Residue replacements in a minibinder against a thioredoxin-dependent peroxiredoxin

The target was a thioredoxin-dependent peroxiredoxin from an unclassified member of the Methanomassiliicoccales.

Target sequence: MITGKAPPLGTKVVDFTLPDESNRPVGLSELRADGPVLIFFYPSDFGMLCSIQMGEVRDKYQQFVDAGVRVVGISTNTYYSHAAWRSNMRLPFTLLSDVDGKVAEAFGVLCPKDSWFKGRACRSAFIISKEGVLLYAWVPEDTHQTPDIDGLIKECRKITGR

Starting binder sequence: MTERAQAIENVPAFFRQFGFNPAKIGEIRRATIARVLPRFRRRVERLLRRFEDDDDPLGRDIRAIFSDFLEDPEAYLRRRR

A model of the two together, with the target as the first chain:
């Protein structure tokens, strides 16, 4: 059962504030203050596919920086888990804790009740403009699919003209 | 901090006992994963029973971290190849 639908492209997304890996509140307005933000939702820290995905993002992180896009990861893990995973993986970007799943639900990516990942963020990617407008959404039907990181870099460059 | 917070901090060490470095999981050969997975599964299942009735967010964290790895190791093996 689908728990919700992603917002339409070209609309303003819901604002949110979530704790980062140091338990500091971080708002979407802060994230987008200097340009577009790329949000990766994912089911869990330390997951095998999640680790492969974020390792590739880490390894190519300079390309996102060069494109002028800020990267953030969001999962339903606590900030304790994010701190441990971010440190172990040496991730160069912020991880936000959506413990109650309400942000994932607002983006239409809270995993269905009949899935193994019930109550977690299903794997997806969103690019939000500096103005808070949804410019790009990748929401696969199967959360075991990982995003095309090179394709996302190209999309970021198109958006910013870099 | 709590016993649960400490367990989360020690997750990398737990994985390394079985040759799994979470930071380098994509570099582990499929055959190696397949060979050690039964023992890893048994240890994880024992660990998860300690937190079976735990409804707080840290307990849910521990269950999520380890149960996801058990749920679909075959999906991981297929998608890397």
């Amino acid at each position: 059962m689908i728990t919700g639908k992603a917002p339409p492209l070209g609309t303003k997304v819901v604002d949110f504030t979530l704790p980062d890996e140091s338990n500091r509140p971080v708002g979407l307005s802060e994230l987008r203050a200097d340009g577009p933000v790329l949000i990766f939702f994912y089911p869990s820290d330390f997951g095998m596919l999640c680790s492969i995905q974020m390792g590739e993002v880490r390894d190519k992180y300079q390309q996102f920086v060069d494109a002028g896009v800020r990267v953030v990861g969001i999962s339903t893990n606590t900030y304790y888990s994010h701190a441990a995973w971010r440190s172990n993986m040496r991730l160069p970007f912020t991880l936000l804790s959506d413990v109650d799943g309400k942000v994932a639900e607002a983006f239409g990516v809270l995993c269905p009740k009949d899935s193994w990942f019930k109550g977690r963020a299903c794997r997806s990617a969103f690019i939000i403009s500096k103005e808070g407008v949804l410019l790009y959404a990748w929401v696969p039907e199967d959360t075991h699919q990982t995003p095309d990181i090179d394709g996302l870099i190209k999309e970021c460059r198109k958006i910013t003209g870099r | 901090m709590t016993e649960r917070a400490q367990a989360i901090e020690n997750v990398p060490a737990f994985f390394r006992q079985f040759g799994f470095n979470p930071a380098k999981i994509g570099e582990i050969r499929r055959a190696t994963i397949a060979r050690v997975l039964p023992r890893f599964r048994r240890r994880v299942e024992r660990l998860l029973r300690r937190f079976e009735d735990d409804d707080d967010p840290l307990g849910r964290d521990i269950r999520a971290i380890f149960s996801d790895f058990l749920e679909d190791p075959e999906a991981y093996l297929r998608r890397r190849r």

All structures and outcomes here were computed rather than measured, so real binding may differ.

1. Binding was evaluated for P12T/D61S/A75N, which was predicted to hurt it severely. In the starting design, binder P12 rested against target F46 and N88, binder D61 hydrogen-bonded to target N77 and T78, and binder A75 touched target H144. The candidate could not be placed reliably on the target, so its new contacts were unknown. Serine may have been too short to keep the aspartate's hydrogen bonds, but any of the three replacements could have done the damage. The starting design remained the incumbent.

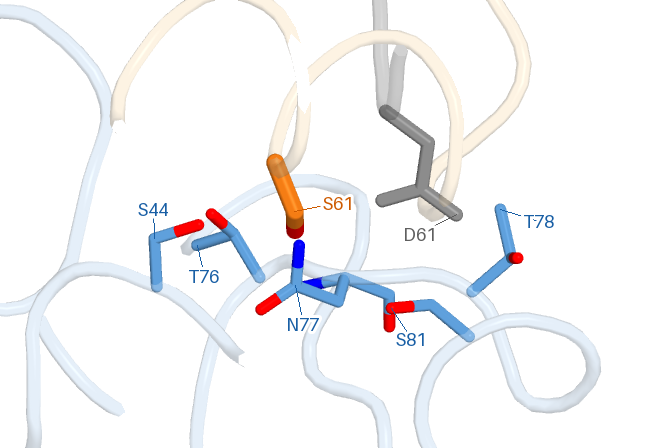
D61S laid onto the starting pose near target N77, T78 and S81, with the old side chain gray, the new one orange and target residues blue. Only one of the repeated predictions is pictured each time, with dashes for its possible hydrogen bonds; the text follows the consensus of the predictions, so the two can differ.

2. Basically, P73M pushed predicted binding upward. The proline, in the binder's third helix, had no consistent target contact, while the methionine just grazed target M48. Binder D68 gained a hydrogen bond to target S44 and binder D72 settled against target M48, although some packing was lost elsewhere. Proline lacks the backbone NH used in helical hydrogen bonding, so a more regular helix may have mattered more than the faint new contact. P73M was carried forward.

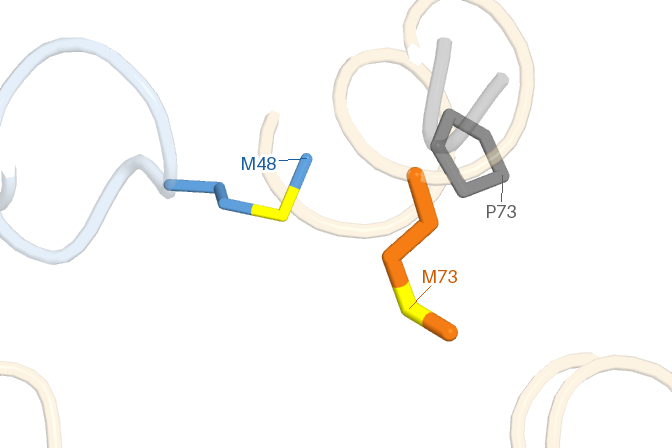
P73M beside target M48.

3. Next, G26D/D68F was examined, and modelled binding was essentially unaffected. In the third helix, binder D68 had formed a salt bridge with target R120 and hydrogen bonds to target S44 and W116. Phenylalanine gave these up and lay against target P43, S44, W116, F117 and R120. In a binder loop, D26 made firmer contact with target I52 than glycine had. Broader packing plausibly offset the lost polar bonds. Neither replacement was kept.

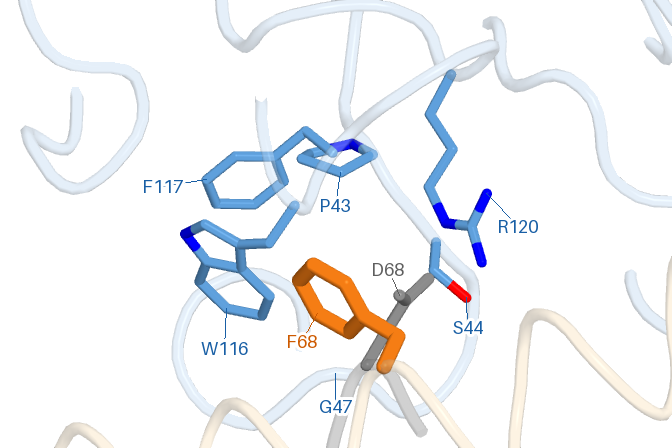
D68F among target P43, S44, W116, F117 and R120.

4. The P22Y candidate's predicted affinity stayed about level with the incumbent's. This loop proline had only brushed target F46, S51, N88 and M89. Tyrosine made fuller contact with F46, S51 and M89 and hydrogen-bonded to the F46 backbone, while binder E9 gained a hydrogen bond to target Y80. The contacts did not explain why these additions brought no benefit. The incumbent kept P22.

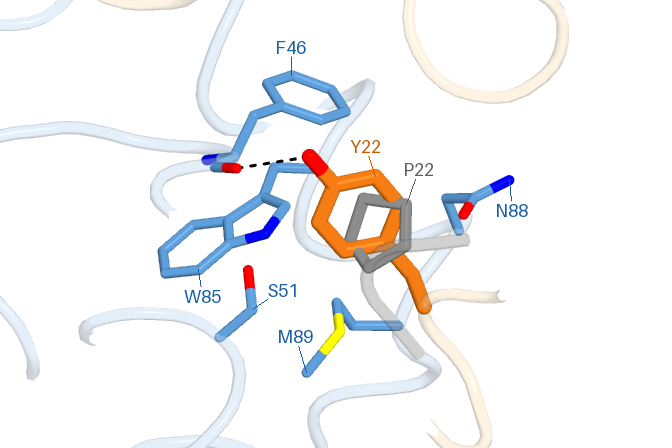
P22Y with target F46, S51, N88 and M89.

5. The replacement modelled in this case was Y76W, and it appeared to leave binding unchanged. Both aromatic side chains leaned on target M48 from the third helix. Elsewhere, binder P22 gained contact with target F46, and binder F69 lost contact with target G47. The larger ring found no new partner, suggesting that tyrosine already covered the useful surface. Y76 stayed.

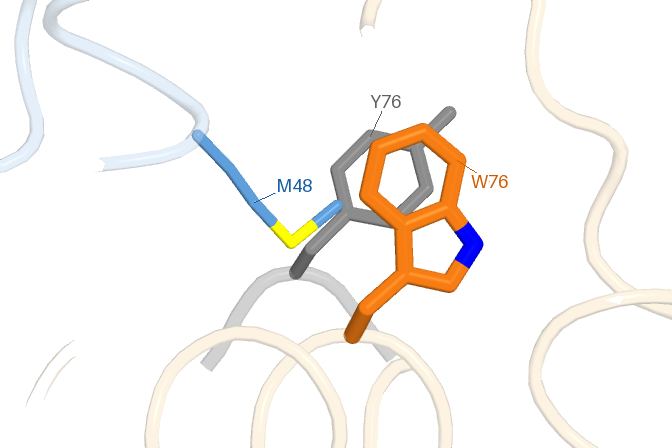
Y76W next to target M48.

6. Binding was computed for A64G, which neither helped nor hurt it. Alanine and glycine at this third-helix position both made only glancing contact with target S44 and R120. The methyl group probably contributed little to the interface at this stage. The incumbent retained A64.

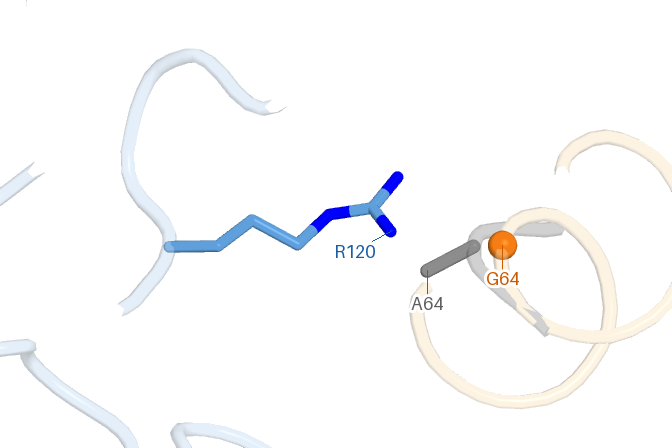
A64G near target R120.

7. In short, A23R/I25L moved expected binding upward. Both positions lay in a binder loop. A23 had rested on target M89, whereas R23 hydrogen-bonded to the backbone of target N88 and, through its own backbone, to target R58. It also came close to the like charge of target R90. Binder L25 kept isoleucine's contacts with target M48, S51 and I52, and binder E9 gained a hydrogen bond to target Y80. The new polar bonds may have outweighed any repulsion, but neither replacement was tested alone. Both entered the incumbent.

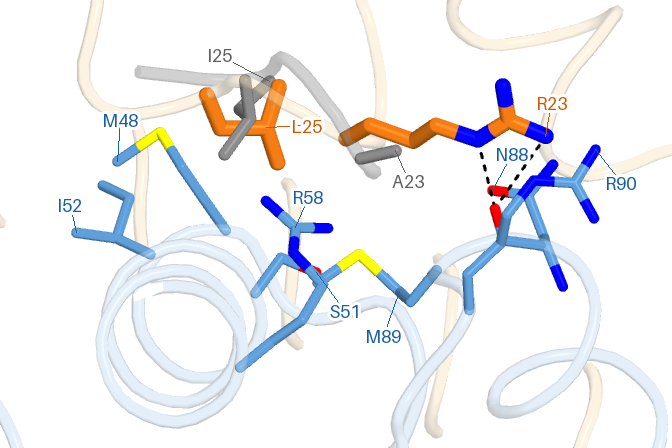
A23R/I25L with target M48, S51, I52, R58, N88, M89 and R90.

8. When A5Q was examined, predicted binding was enhanced. This first-helix position lay against target Y80 before and after, and no other contact changed, so the cause was not evident. One possibility is that the longer glutamine covered more of the aromatic ring than a methyl group could. A5Q was carried forward.

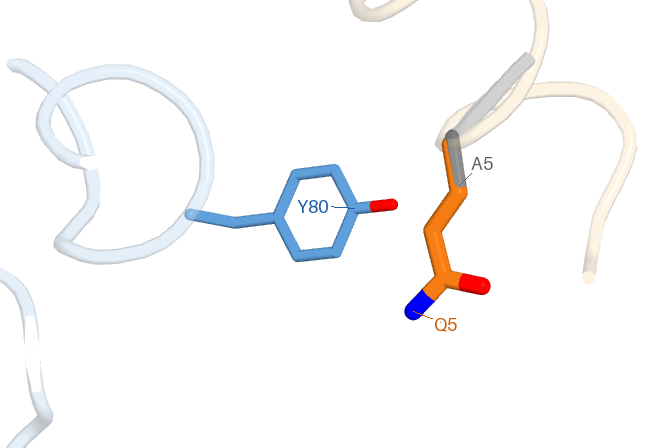
A5Q beside target Y80.

9. The E71F candidate's computed affinity was roughly maintained. From the third helix, binder E71 had contacted target W116, F117 and H144, with a hydrogen bond to the histidine. Phenylalanine kept those neighbours but lost the bond. Hydrogen bonds also disappeared between binder R23 and target R58, and between binder D72 and the backbone of target M48 and L49. A ring may have suited this aromatic patch just enough to balance the losses. The incumbent kept E71.

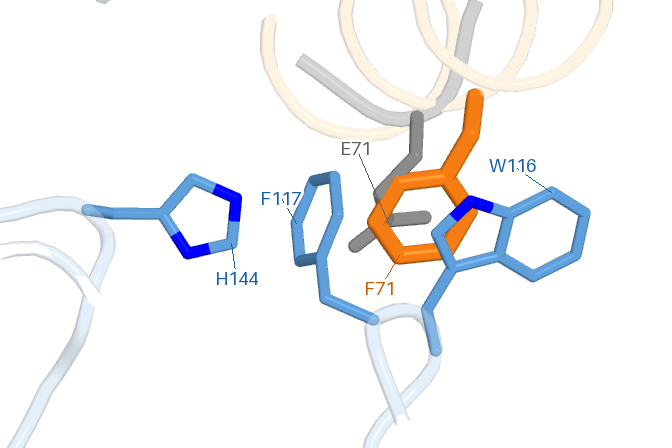
E71F among target W116, F117 and H144.

10. What was modelled here was F15Y/L25M, and it appeared to enhance binding. In the first helix, binder Y15 preserved phenylalanine's packing against target F46 and added a hydrogen bond to that residue's backbone. In the loop, binder L25 had touched target M48 and S51, while M25 touched S51 and I52. A hydroxyl that satisfied a target backbone group was a plausible source of the gain, although this candidate could not separate it from the methionine's effect. Both replacements were adopted.

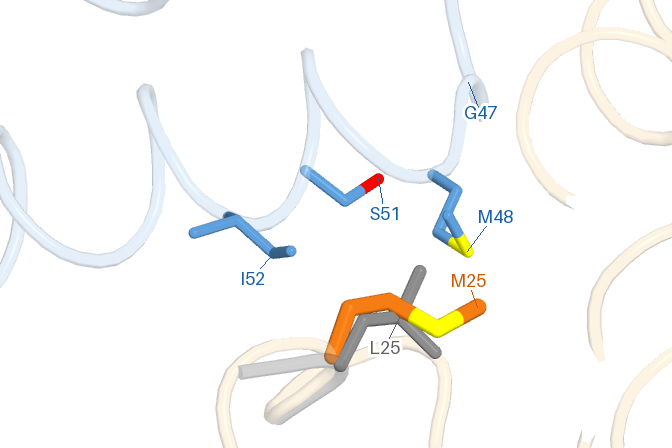
L25M near target G47, M48, S51 and I52.

11. Binding was evaluated for V11A/D68T/F69M, which helped it in the prediction. Binder A11, in the first helix, still reached target F46 despite being smaller. In the third helix, T68 exchanged aspartate's salt bridge with target R120 for a hydrogen bond and lay against target S44 and G47, giving up the hydrogen bonds to S44 and W116. Binder M69 contacted target F46, where F69 had contacted G47 and M48. Meanwhile, binder Y15 lost its packing against target F46 but gained a hydrogen bond to the target M48 backbone. The smaller or more flexible side chains may together have let this target loop seat better. All three joined the incumbent.

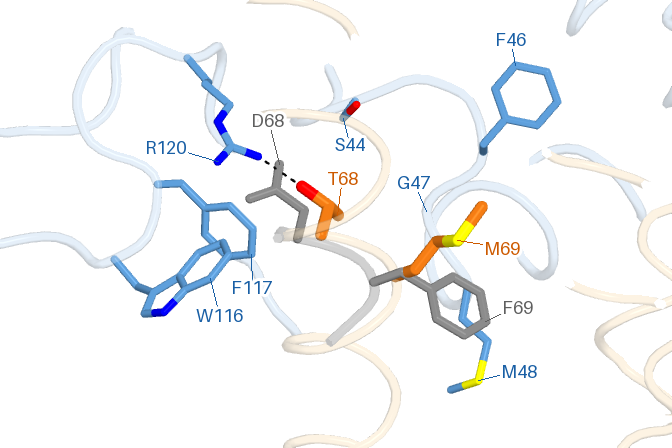
D68T/F69M with target S44, F46, G47, M48 and R120.

12. Basically, I8M/A11Q drove predicted binding sharply downward. In the first helix, binder I8 had touched both target Y80 and S81, but methionine kept only S81. Binder Q5 and E9 also lost their hold on target Y80, while Q11 still contacted target F46. Either losing isoleucine's branched shape or crowding a site that had accepted valine and alanine could have shifted the helix away from Y80. Contacts gained elsewhere did not compensate, and the candidate was dropped.

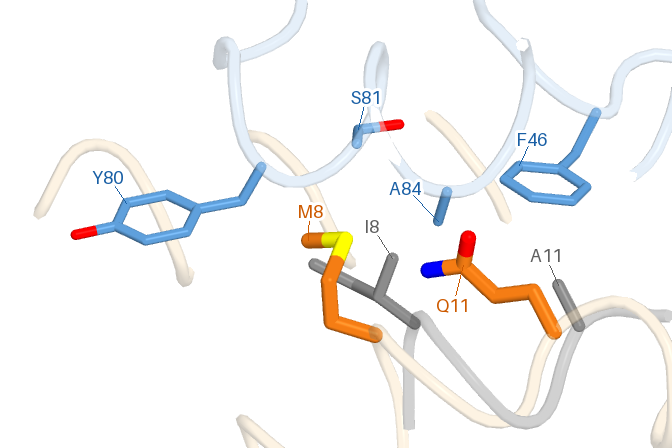
I8M/A11Q with target F46, Y80, S81 and A84.

13. Here D72V was examined, and modelled binding was greatly diminished. From the third helix, binder D72 had hydrogen-bonded to the backbone of target M48 and L49. Valine still touched both residues, but its side chain could form no such bonds. Some more distant contacts shifted too, including loss of the bond between binder R23 and target R58. Despite the hydrophobic side chains nearby, this spot probably needed a polar partner for the backbone NH groups at the start of a target helix. D72 was retained.

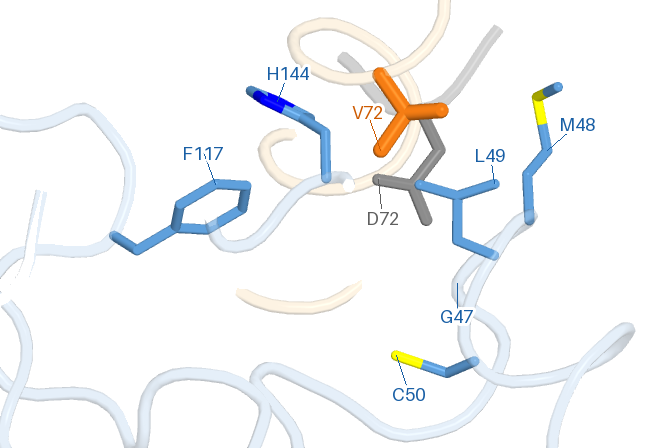
D72V near target G47, M48, L49 and C50.

14. The P57L/L58G candidate's expected affinity decreased. In the third helix, binder L57 made closer contact with target T78 than proline had. However, binder L58 had covered target T78 and Y80, and glycine scarcely reached Y80. Binder E9 also lost its hydrogen bond and packing with that tyrosine. Uncovering Y80 was a likely cost, perhaps compounded by glycine's tendency to loosen helices, though the replacements were not separated. The incumbent stood.

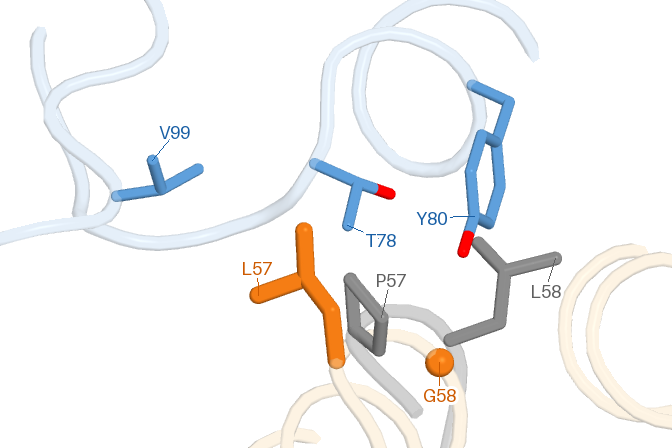
P57L/L58G beside target T78 and Y80.

15. The reversion Y15F was modelled, and it appeared to impair binding. Binder Y15 had hydrogen-bonded to the backbone of target F46 and M48, whereas phenylalanine simply rested against F46. Other contacts rearranged, with the binder A64 backbone switching its hydrogen bond from target R120 to S44. Because only the hydroxyl was removed, this candidate supported its value in the incumbent and suggested that it had contributed in candidate 10. Y15 stayed.

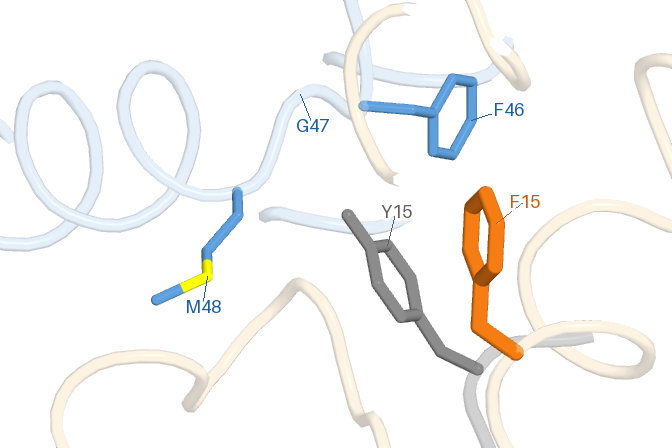
Y15F with target F46, G47 and M48.

The best design overall was candidate 11, which carried A5Q/V11A/F15Y/A23R/I25M/D68T/F69M/P73M. It was predicted to bind far better than the starting design, and its interface was modelled with confidence.

Final binder sequence: MTERQQAIENAPAFYRQFGFNPRKMGEIRRATIARVLPRFRRRVERLLRRFEDDDDPLGRDIRAIFSTMLEDMEAYLRRRR

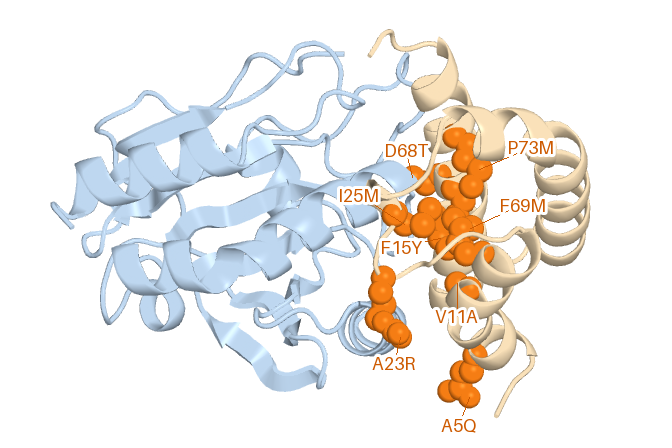
The whole final complex, with the target pale blue, the binder pale orange and side chains that differ from the start shown as orange spheres.

The predictions favored a binder that paired polar groups with the target backbone from F46 to L49 while packing around the hydrophobic side chains there. The clearest evidence was for tyrosine at binder position 15 and aspartate at 72, since a nonpolar replacement at either weakened predicted binding. Around them, binder A11, P12, I65 and M69 enclosed target F46, while binder M25, I33, M73 and Y76 surrounded target M48. Methionine was preferred to proline at 73.

At target Y80, the predictions favored glutamine over alanine at binder position 5, alongside aliphatic I8 and L58 and a hydrogen bond from E9. Further polar contacts joined binder D61 to target N77 and T78, binder T68 to target R120, and the binder R23 backbone to target R58, though those positions were only changed in combinations.

The changes to avoid, by these predictions, were removing the polar groups at binder positions 15 and 72, combinations that uncovered target Y80, and P12T/D61S/A75N as a set. Introducing or enlarging aromatic side chains at binder positions 22, 68, 71 and 76 brought no predicted gain in the candidates tried, even where it added contacts.